Designing a nanobody against a Halomonas sterol carrier protein

The starting design is a 120-residue nanobody (VHH), modelled against an SCP-2 family sterol carrier protein from Halomonas. All structures and effects of sequence changes here are computed predictions, not measurements.

Target sequence: MTPSTLDKLQTRFDAQAASGMDEVFQFHFSDANSHYLVVKDGSLAVEEGEHDAPSVTLKMSTDTLKGVMNGEINGMTAFMTGKLKATGNVMLATKLGSLFPVG

Starting nanobody: QVQLQESGGGLVQAGGSLRLSCAASGSSGRYLGTGWYRQAPGKQRELLASIDSGGPTDYADSVKDRFTISRDNAKNTVYLQINSLKPEDTAVYYCNSVYITKRGNPEKYWGQGTQVTVSS

Predicted complex (target, then binder):
Amino acid sequence: MTPSTLDKLQTRFDAQAASGMDEVFQFHFSDANSHYLVVKDGSLAVEEGEHDAPSVTLKMSTDTLKGVMNGEINGMTAFMTGKLKATGNVMLATKLGSLFPVG
Amino acid sequence: QVQLQESGGGLVQAGGSLRLSCAASGSSGRYLGTGWYRQAPGKQRELLASIDSGGPTDYADSVKDRFTISRDNAKNTVYLQINSLKPEDTAVYYCNSVYITKRGNPEKYWGQGTQVTVSS
Repeated sequence: MTPSTLDKLQTRFDAQAASGMDEVFQFHFSDANSHYLVVKDGSLAVEEGEHDAPSVTLKMSTDTLKGVMNGEINGMTAFMTGKLKATGNVMLATKLGSLFPVG
Repeated sequence: QVQLQESGGGLVQAGGSLRLSCAASGSSGRYLGTGWYRQAPGKQRELLASIDSGGPTDYADSVKDRFTISRDNAKNTVYLQINSLKPEDTAVYYCNSVYITKRGNPEKYWGQGTQVTVSS
């Protein structure tokens, strides 16, 4: 099952903010199937499952993802409080707000 | 290994202000962000403010009109300006900074804490 928040990411995606990127964001949800995002040269692909070599892996609930995407939860605060865990190139997690602006 | 040193605490009258500092030393990876916390006697430690390496900040509702977090990148120091202090702000204040190692793993570092005591 694909979380509905991830299914809507294409409409929120800022292709200009993704210019020059070639990154894979792996999501492990506590309450849904894993998904990953392929962000490459201003394009976004959303796929269910596990990528073989993600740039960063993010663990959270789907409610936490929704809160971060809606601007209701600050991503650094979520990390500091343990609602979001990150491994790999964790600097990429700080870019999610610019890639998917509230708006 | 990163070491954090808080300073700037002390005794202050209600309505007063302090500026807390969290100075980082030691060779380590790339800085990711800092959170300021406090813990009063008998209470759980609570996150008050955060700042990430890119600049964005966030605040707990209880303090967002009175506290300001900032960073001096050149000095590797994060500040918490705490204004309009009330007796209920009495606590030990801690900073927690996150650095990523060369291998990409996040590491959290805590300071020893600085006491803030607000008298009525």

Numbering runs sequentially along each chain, without an antibody numbering scheme. The binder sits on a largely helical, methionine-rich patch. Its CDR1 loop rests on target Met91, CDR2 meets target Asn74, Met76 and Thr77, and CDR3 covers target Phe79, Met80, Val90 and Met91. Binder framework residue Tyr37 hydrogen-bonds to the backbone of target Met80. Each round makes swaps in the current lead, the best binder so far.

Problem 1. In CDR1, Gly35 grazes target Met80. In CDR2, Ser53 has no steady contact, while Asp58 lies against target Asn74 and hydrogen-bonds to Thr77. Is p.Gly35Trp + p.Ser53Arg + p.Asp58Ala predicted to at least match the current lead?

Solution. No, it falls far short, with no reliable pose. Tryptophan may crowd Met80 and alanine cannot keep the side-chain hydrogen bond, but the swaps cannot be judged separately.

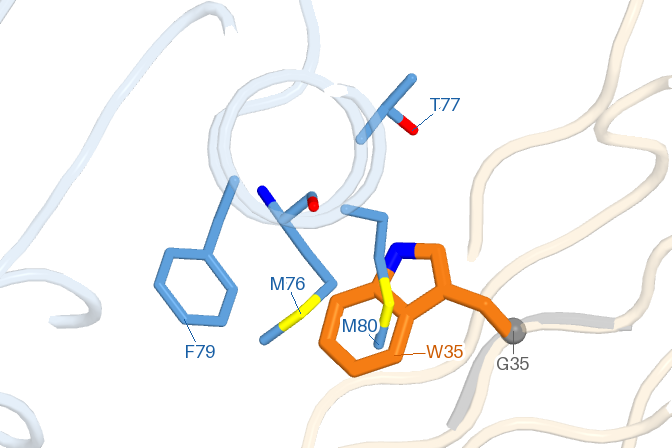
The p.Gly35Trp swap, laid onto the earlier pose near target Met76, Thr77, Phe79 and Met80, with the old side chain gray, the new one orange and target residues blue. The close-ups each come from a single predicted structure, whose polar contacts are dashed; the text follows the consensus of the predictions, so the two can differ.

Problem 2. CDR1 residues Leu32 and Thr34 rest on target Met91 and brush Met80, respectively, and Asp58 meets target Asn74 and Thr77. Is p.Leu32Tyr + p.Thr34Val + p.Asp58Thr likely to hurt the interaction?

Solution. Yes, it is predicted to hurt badly, leaving the placement uncertain. Losing the aspartate or burying a tyrosine hydroxyl could each contribute.

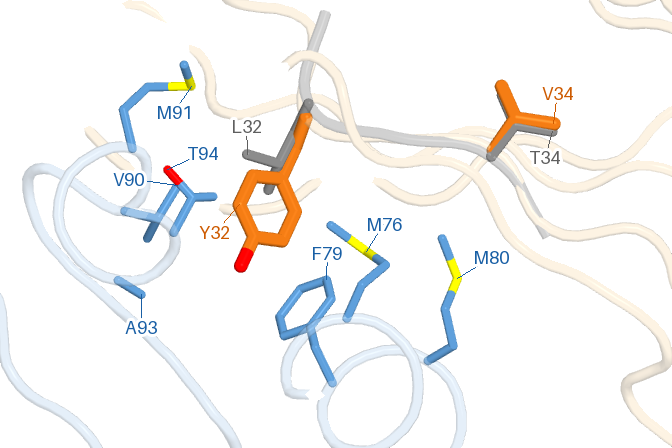
The p.Leu32Tyr + p.Thr34Val swaps, laid onto the earlier pose near target Met76, Phe79, Met80 and Met91.

Problem 3. Gly35 and CDR3 residue Asn96 both skim target Met80, while Asp58 bonds to target Thr77. Does p.Gly35His + p.Asp58Thr + p.Asn96Val give better predicted affinity?

Solution. No, far poorer, and no convincing complex emerges. Every variant so far replaces Asp58, but always alongside other swaps, so its role remains unproven.

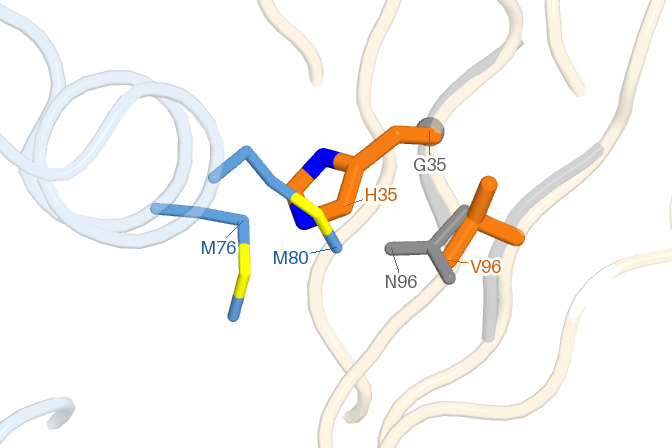
The p.Gly35His + p.Asn96Val swaps, laid onto the earlier pose near target Met76 and Met80.

Problem 4. Asp52 in CDR2 lies against target Met76. True or false: p.Asp52Val would outperform the current lead in predicted binding.

Solution. False, it would underperform, and its pose is uncertain. A greasy side chain seems a natural partner for methionine, but valine's branching may fit poorly, or aspartate may help shape the loop.

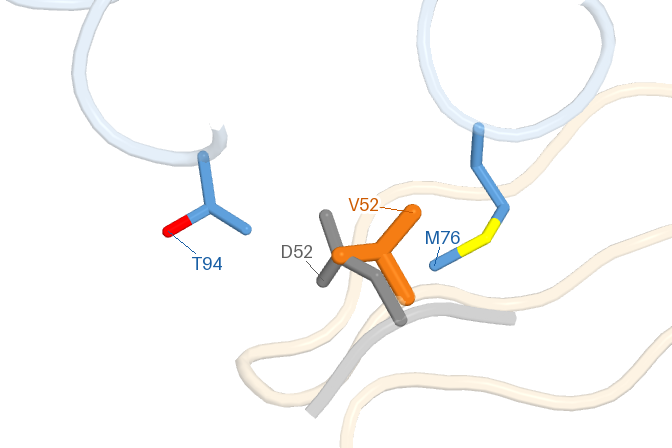
The p.Asp52Val swap with target Met76 and Thr94.

Problem 5. Tyr31 in CDR1 makes no lasting target contact. Does p.Tyr31Ile represent an improvement in predicted binding?

Solution. No, it is about level and is not kept. Ile31 also stays clear of the target, which probably explains the tolerance. Binder Leu47 and Ser50 gain packing on target Thr81 and Met80, respectively, without evident benefit.

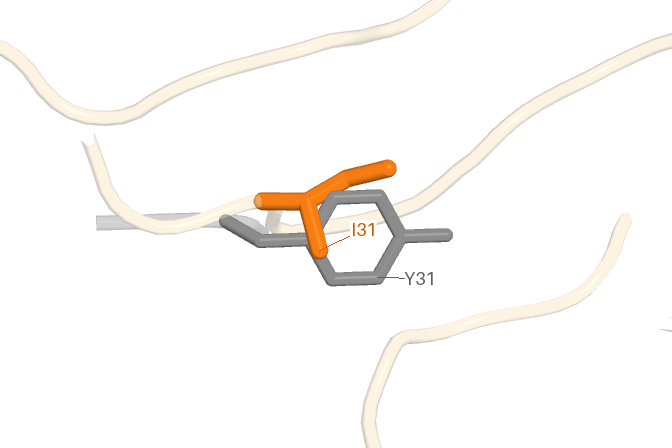
The p.Tyr31Ile swap, with no target residue close enough to draw.

Problem 6. Gly104 in CDR3 lightly touches target Gly88 and Val90. Is p.Gly104Ala a favourable change?

Solution. It is predicted to be neutral, so the current lead stays. Ala104 has no steady contact, suggesting that those light touches contribute little in this design.

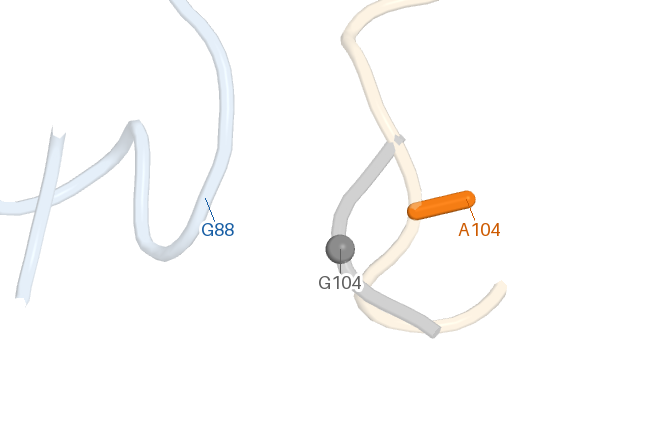
The p.Gly104Ala swap with target Gly88.

Problem 7. Gly33 in CDR1 just reaches target Met76 and Met80. Does p.Gly33Leu meet the standard set by the current lead?

Solution. No, predicted binding falls short, without a dependable pose. Leucine suits methionine chemically, but there may be no room for it, or the loop may need glycine's backbone freedom.

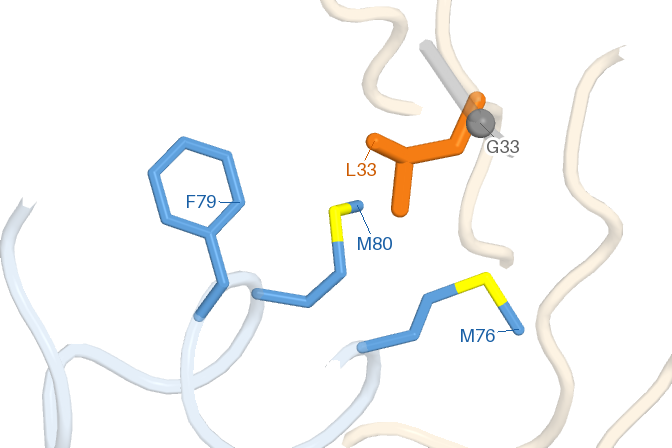
The p.Gly33Leu swap with target Met76, Phe79 and Met80.

Problem 8. Binder Leu32 rests on target Met91. Is p.Leu32Arg likely to harm the interaction?

Solution. Yes, the prediction worsens and the binder has no clear placement. Arginine probably brings a charge into nonpolar surroundings that cannot compensate for its loss of water.

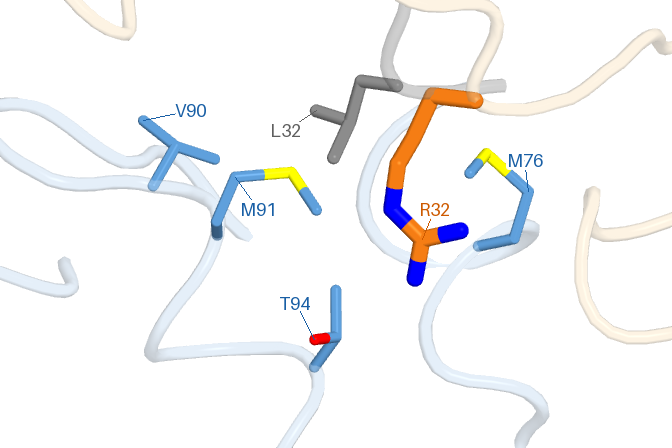
The p.Leu32Arg swap with target Met76, Val90, Met91 and Thr94.

Problem 9. Binder Gly35 grazes target Met80. Does p.Gly35Asp raise the predicted affinity?

Solution. No, it is much poorer, with no trustworthy pose. This single swap shows that position 35 is sensitive in its own right, perhaps to charge, perhaps to added bulk.

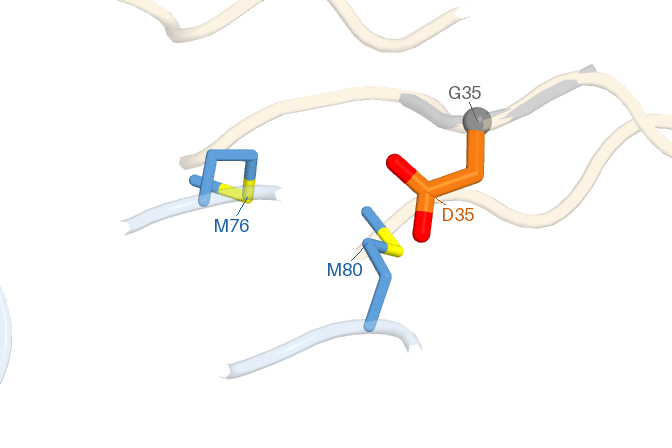
The p.Gly35Asp swap, laid onto the earlier pose near target Met76 and Met80.

Problem 10. Binder Thr34 brushes target Met80, Asp52 lies on Met76, and Asp58 engages Asn74 and Thr77. True or false: p.Thr34Tyr + p.Asp52Ile + p.Asp58Ser would beat the current lead in predicted binding.

Solution. False, it would do far worse, and no pose is convincing. Isoleucine branches like the valine of round 4 and may share its problem, though either other swap could also be responsible.

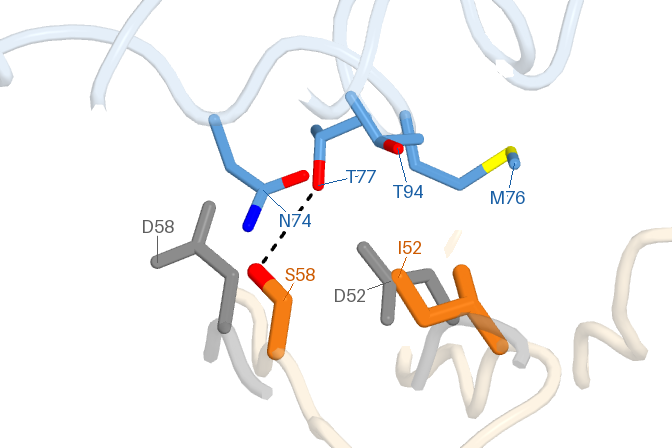
The p.Asp58Ser + p.Asp52Ile swaps with target Asn74, Met76, Thr77 and Thr94.

Problem 11. Binder Leu32 packs against target Met91. Does p.Leu32Phe improve predicted binding?

Solution. Yes, and the variant becomes the current lead. Phe32 keeps Met91 and also reaches target Met76, Phe79, Val90 and Thr94, while binder Leu47 gains contact with Thr81. The flat, nonpolar ring probably fills a hydrophobic hollow that leucine only partly occupies. That fits arginine's poor result; the similar tyrosine in round 2 may have been undone by its hydroxyl or by the accompanying swaps.

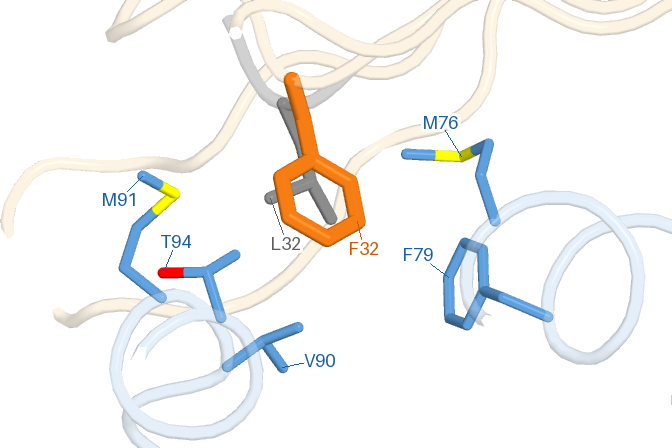
The p.Leu32Phe swap with target Met76, Phe79, Val90, Met91 and Thr94.

Problem 12. In the current lead, now carrying Phe32, CDR3 residue Arg103 skims target Gly88. Is p.Arg103Lys favourable?

Solution. It is neutral in the prediction and is not carried forward. Lys103 makes no lasting contact. The charge is preserved and the position is peripheral, so presumably little is at stake.

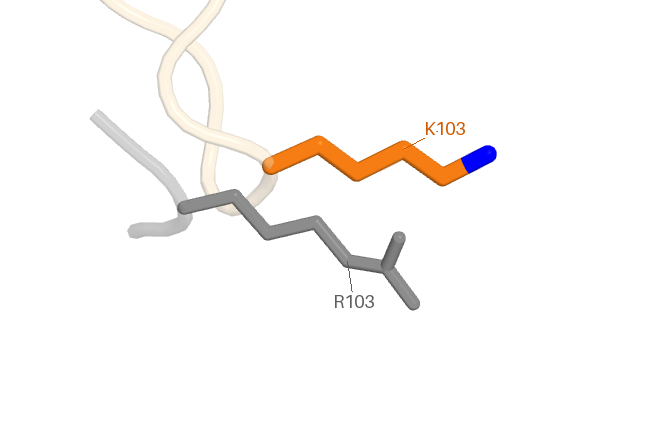
The p.Arg103Lys swap, with no target residue near enough to draw.

Problem 13. Binder Gly35 still lightly touches target Met80. Is p.Gly35Asn expected to bind at least as well as the current lead?

Solution. No, it falls far below, with no reliable placement. Asparagine is uncharged, so charge alone cannot explain the losses here. Lack of space would fit all the replacements tried: tryptophan, histidine, aspartate and asparagine.

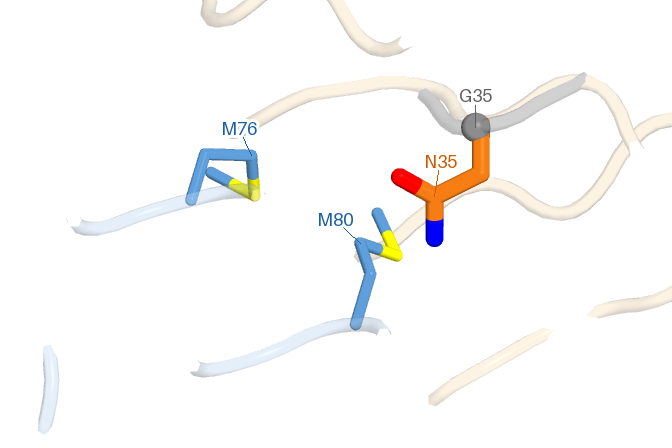
The p.Gly35Asn swap, laid onto the earlier pose near target Met76 and Met80.

Problem 14. Arg30 in CDR1 rests on target Met91, and Val98 in CDR3 on target Phe79 and Met80. In the current lead, Gly104 forms a backbone-to-backbone hydrogen bond with target Val90. Is p.Arg30Thr + p.Val98Ile + p.Gly104Val likely to hurt?

Solution. No, predicted binding stays about the same, and the current lead stands. Ile98 keeps valine's partners, Thr30 only grazes Met91, and Val104 leans on target Gly88 in place of the hydrogen bond. Binder Leu47 gains packing on target Met80, while Tyr37 loses its bond to that residue's backbone. Gains and losses may cancel.

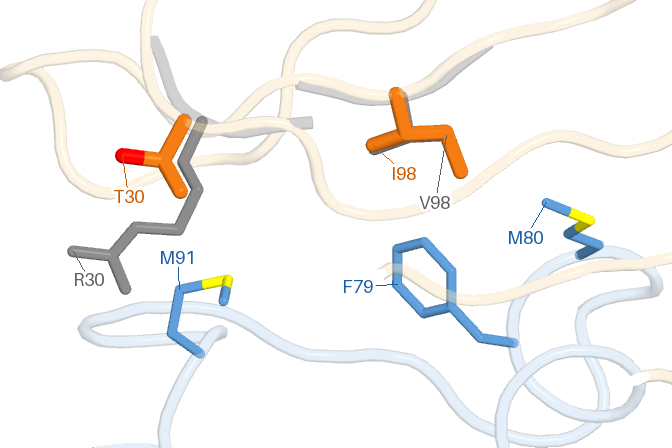
The p.Val98Ile + p.Arg30Thr swaps with target Phe79, Met80 and Met91.

Problem 15. Binder Asp52 touches target Met76, Val98 covers Phe79 and Met80, and CDR3 residue Lys108 lies along Phe79. Does p.Asp52Met + p.Val98Phe + p.Lys108Tyr give higher predicted affinity?

Solution. No, far lower, and the pose is unresolved. The new rings may overcrowd target Phe79, but Asp52 is also lost, so the cause is unclear.

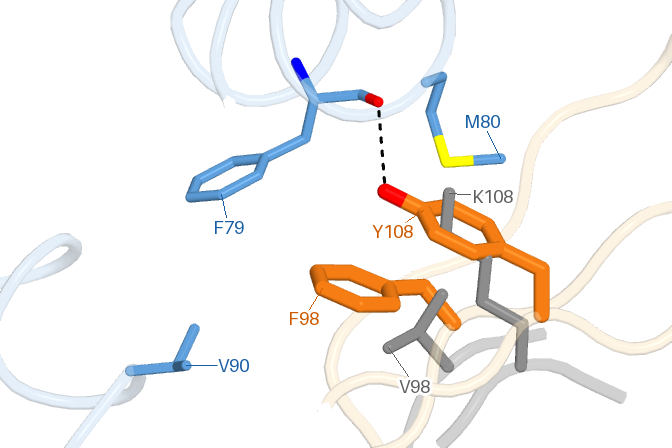
The p.Val98Phe + p.Lys108Tyr swaps with target Phe79, Met80 and Val90.

Problem 16. Binder Gly33 brushes target Met76 and Met80, Ser50 in CDR2 hydrogen-bonds to Thr77, and Val98 sits on Phe79 and Met80. True or false: p.Gly33Pro + p.Ser50Asn + p.Val98Thr would outdo the current lead.

Solution. False, it is predicted to be much weaker, with no credible pose. Proline restricts the backbone, asparagine changes the reach of a hydrogen bond, and threonine adds polarity to a greasy contact. Any of these could matter.

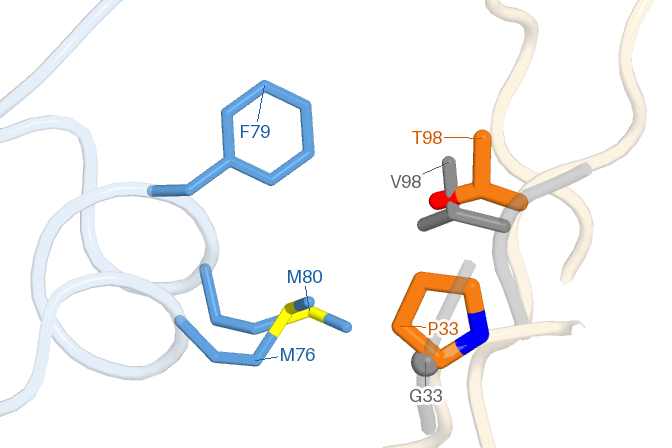
The p.Val98Thr + p.Gly33Pro swaps, laid onto the earlier pose near target Met76, Phe79 and Met80.

Problem 17. In CDR2, Gly54 has no steady contact and Pro56 grazes target Asn74. In CDR3, Ile100 rests on target Val90 and Met91. Does p.Gly54Tyr + p.Pro56Lys + p.Ile100Val improve predicted binding?

Solution. Yes, and all three swaps enter the current lead. Tyr54 packs against target Thr94 and hydrogen-bonds to it, Lys56 still only grazes Asn74, and Val100 keeps isoleucine's partners. The tyrosine's ring and hydroxyl suit threonine's mixed character and offer a plausible explanation, but no variant isolates that swap.

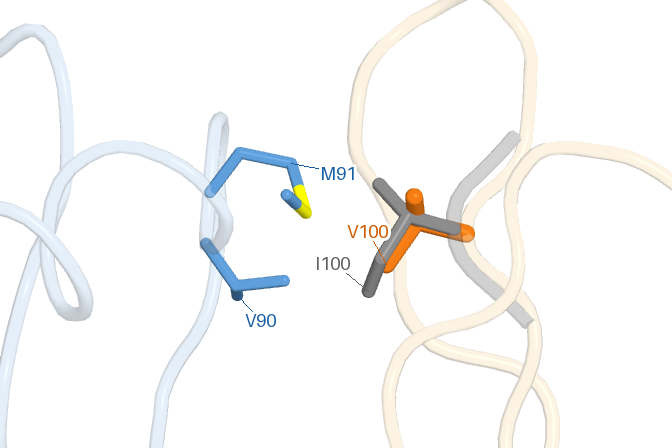
The p.Ile100Val swap with target Val90 and Met91.

The best design overall carries p.Leu32Phe + p.Gly54Tyr + p.Pro56Lys + p.Ile100Val. It is predicted to bind far better than the start, although confidence in its modelled interface is only moderate.

Final nanobody: QVQLQESGGGLVQAGGSLRLSCAASGSSGRYFGTGWYRQAPGKQRELLASIDSYGKTDYADSVKDRFTISRDNAKNTVYLQINSLKPEDTAVYYCNSVYVTKRGNPEKYWGQGTQVTVSS

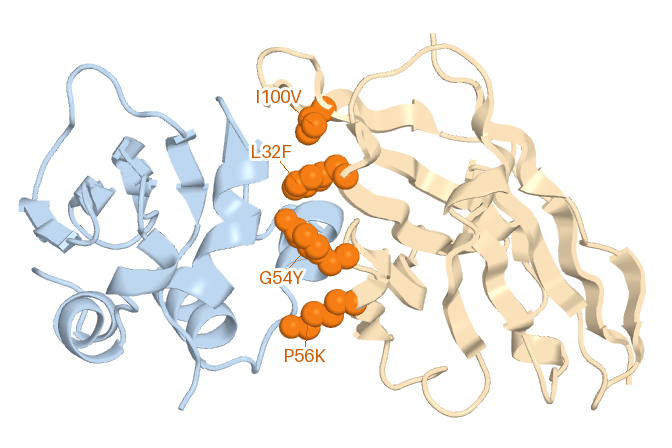
The whole final complex, with the target pale blue, the binder pale orange and the changed side chains as orange spheres.

For this target, the predictions favor nonpolar coverage of its Met76, Phe79, Met80, Val90 and Met91. The clearest preference is for phenylalanine at binder position 32. Around it sit aliphatic side chains at 98 and 100, where valine and isoleucine both appear acceptable, with Pro106 and Lys108 on target Phe79, Arg30 on target Met91, and Leu47 on target Thr77, Met80 and Thr81.

Hydrogen bonds border this core. Binder Ser50 and Asp58 reach target Thr77, Tyr54 reaches Thr94, and Tyr37 and Gly104 meet the backbone of Met80 and Val90, respectively. None of these bonds is shown to be essential on its own.

The predictions favor keeping binder Gly33, Gly35 and Asp52 and, more tentatively, Asp58. They argue against arginine at 32, bulk at those glycines, and hydrophobic replacements at 52. The swaps tried at binder positions 31, 103 and 104 are tolerated but bring no evident gain.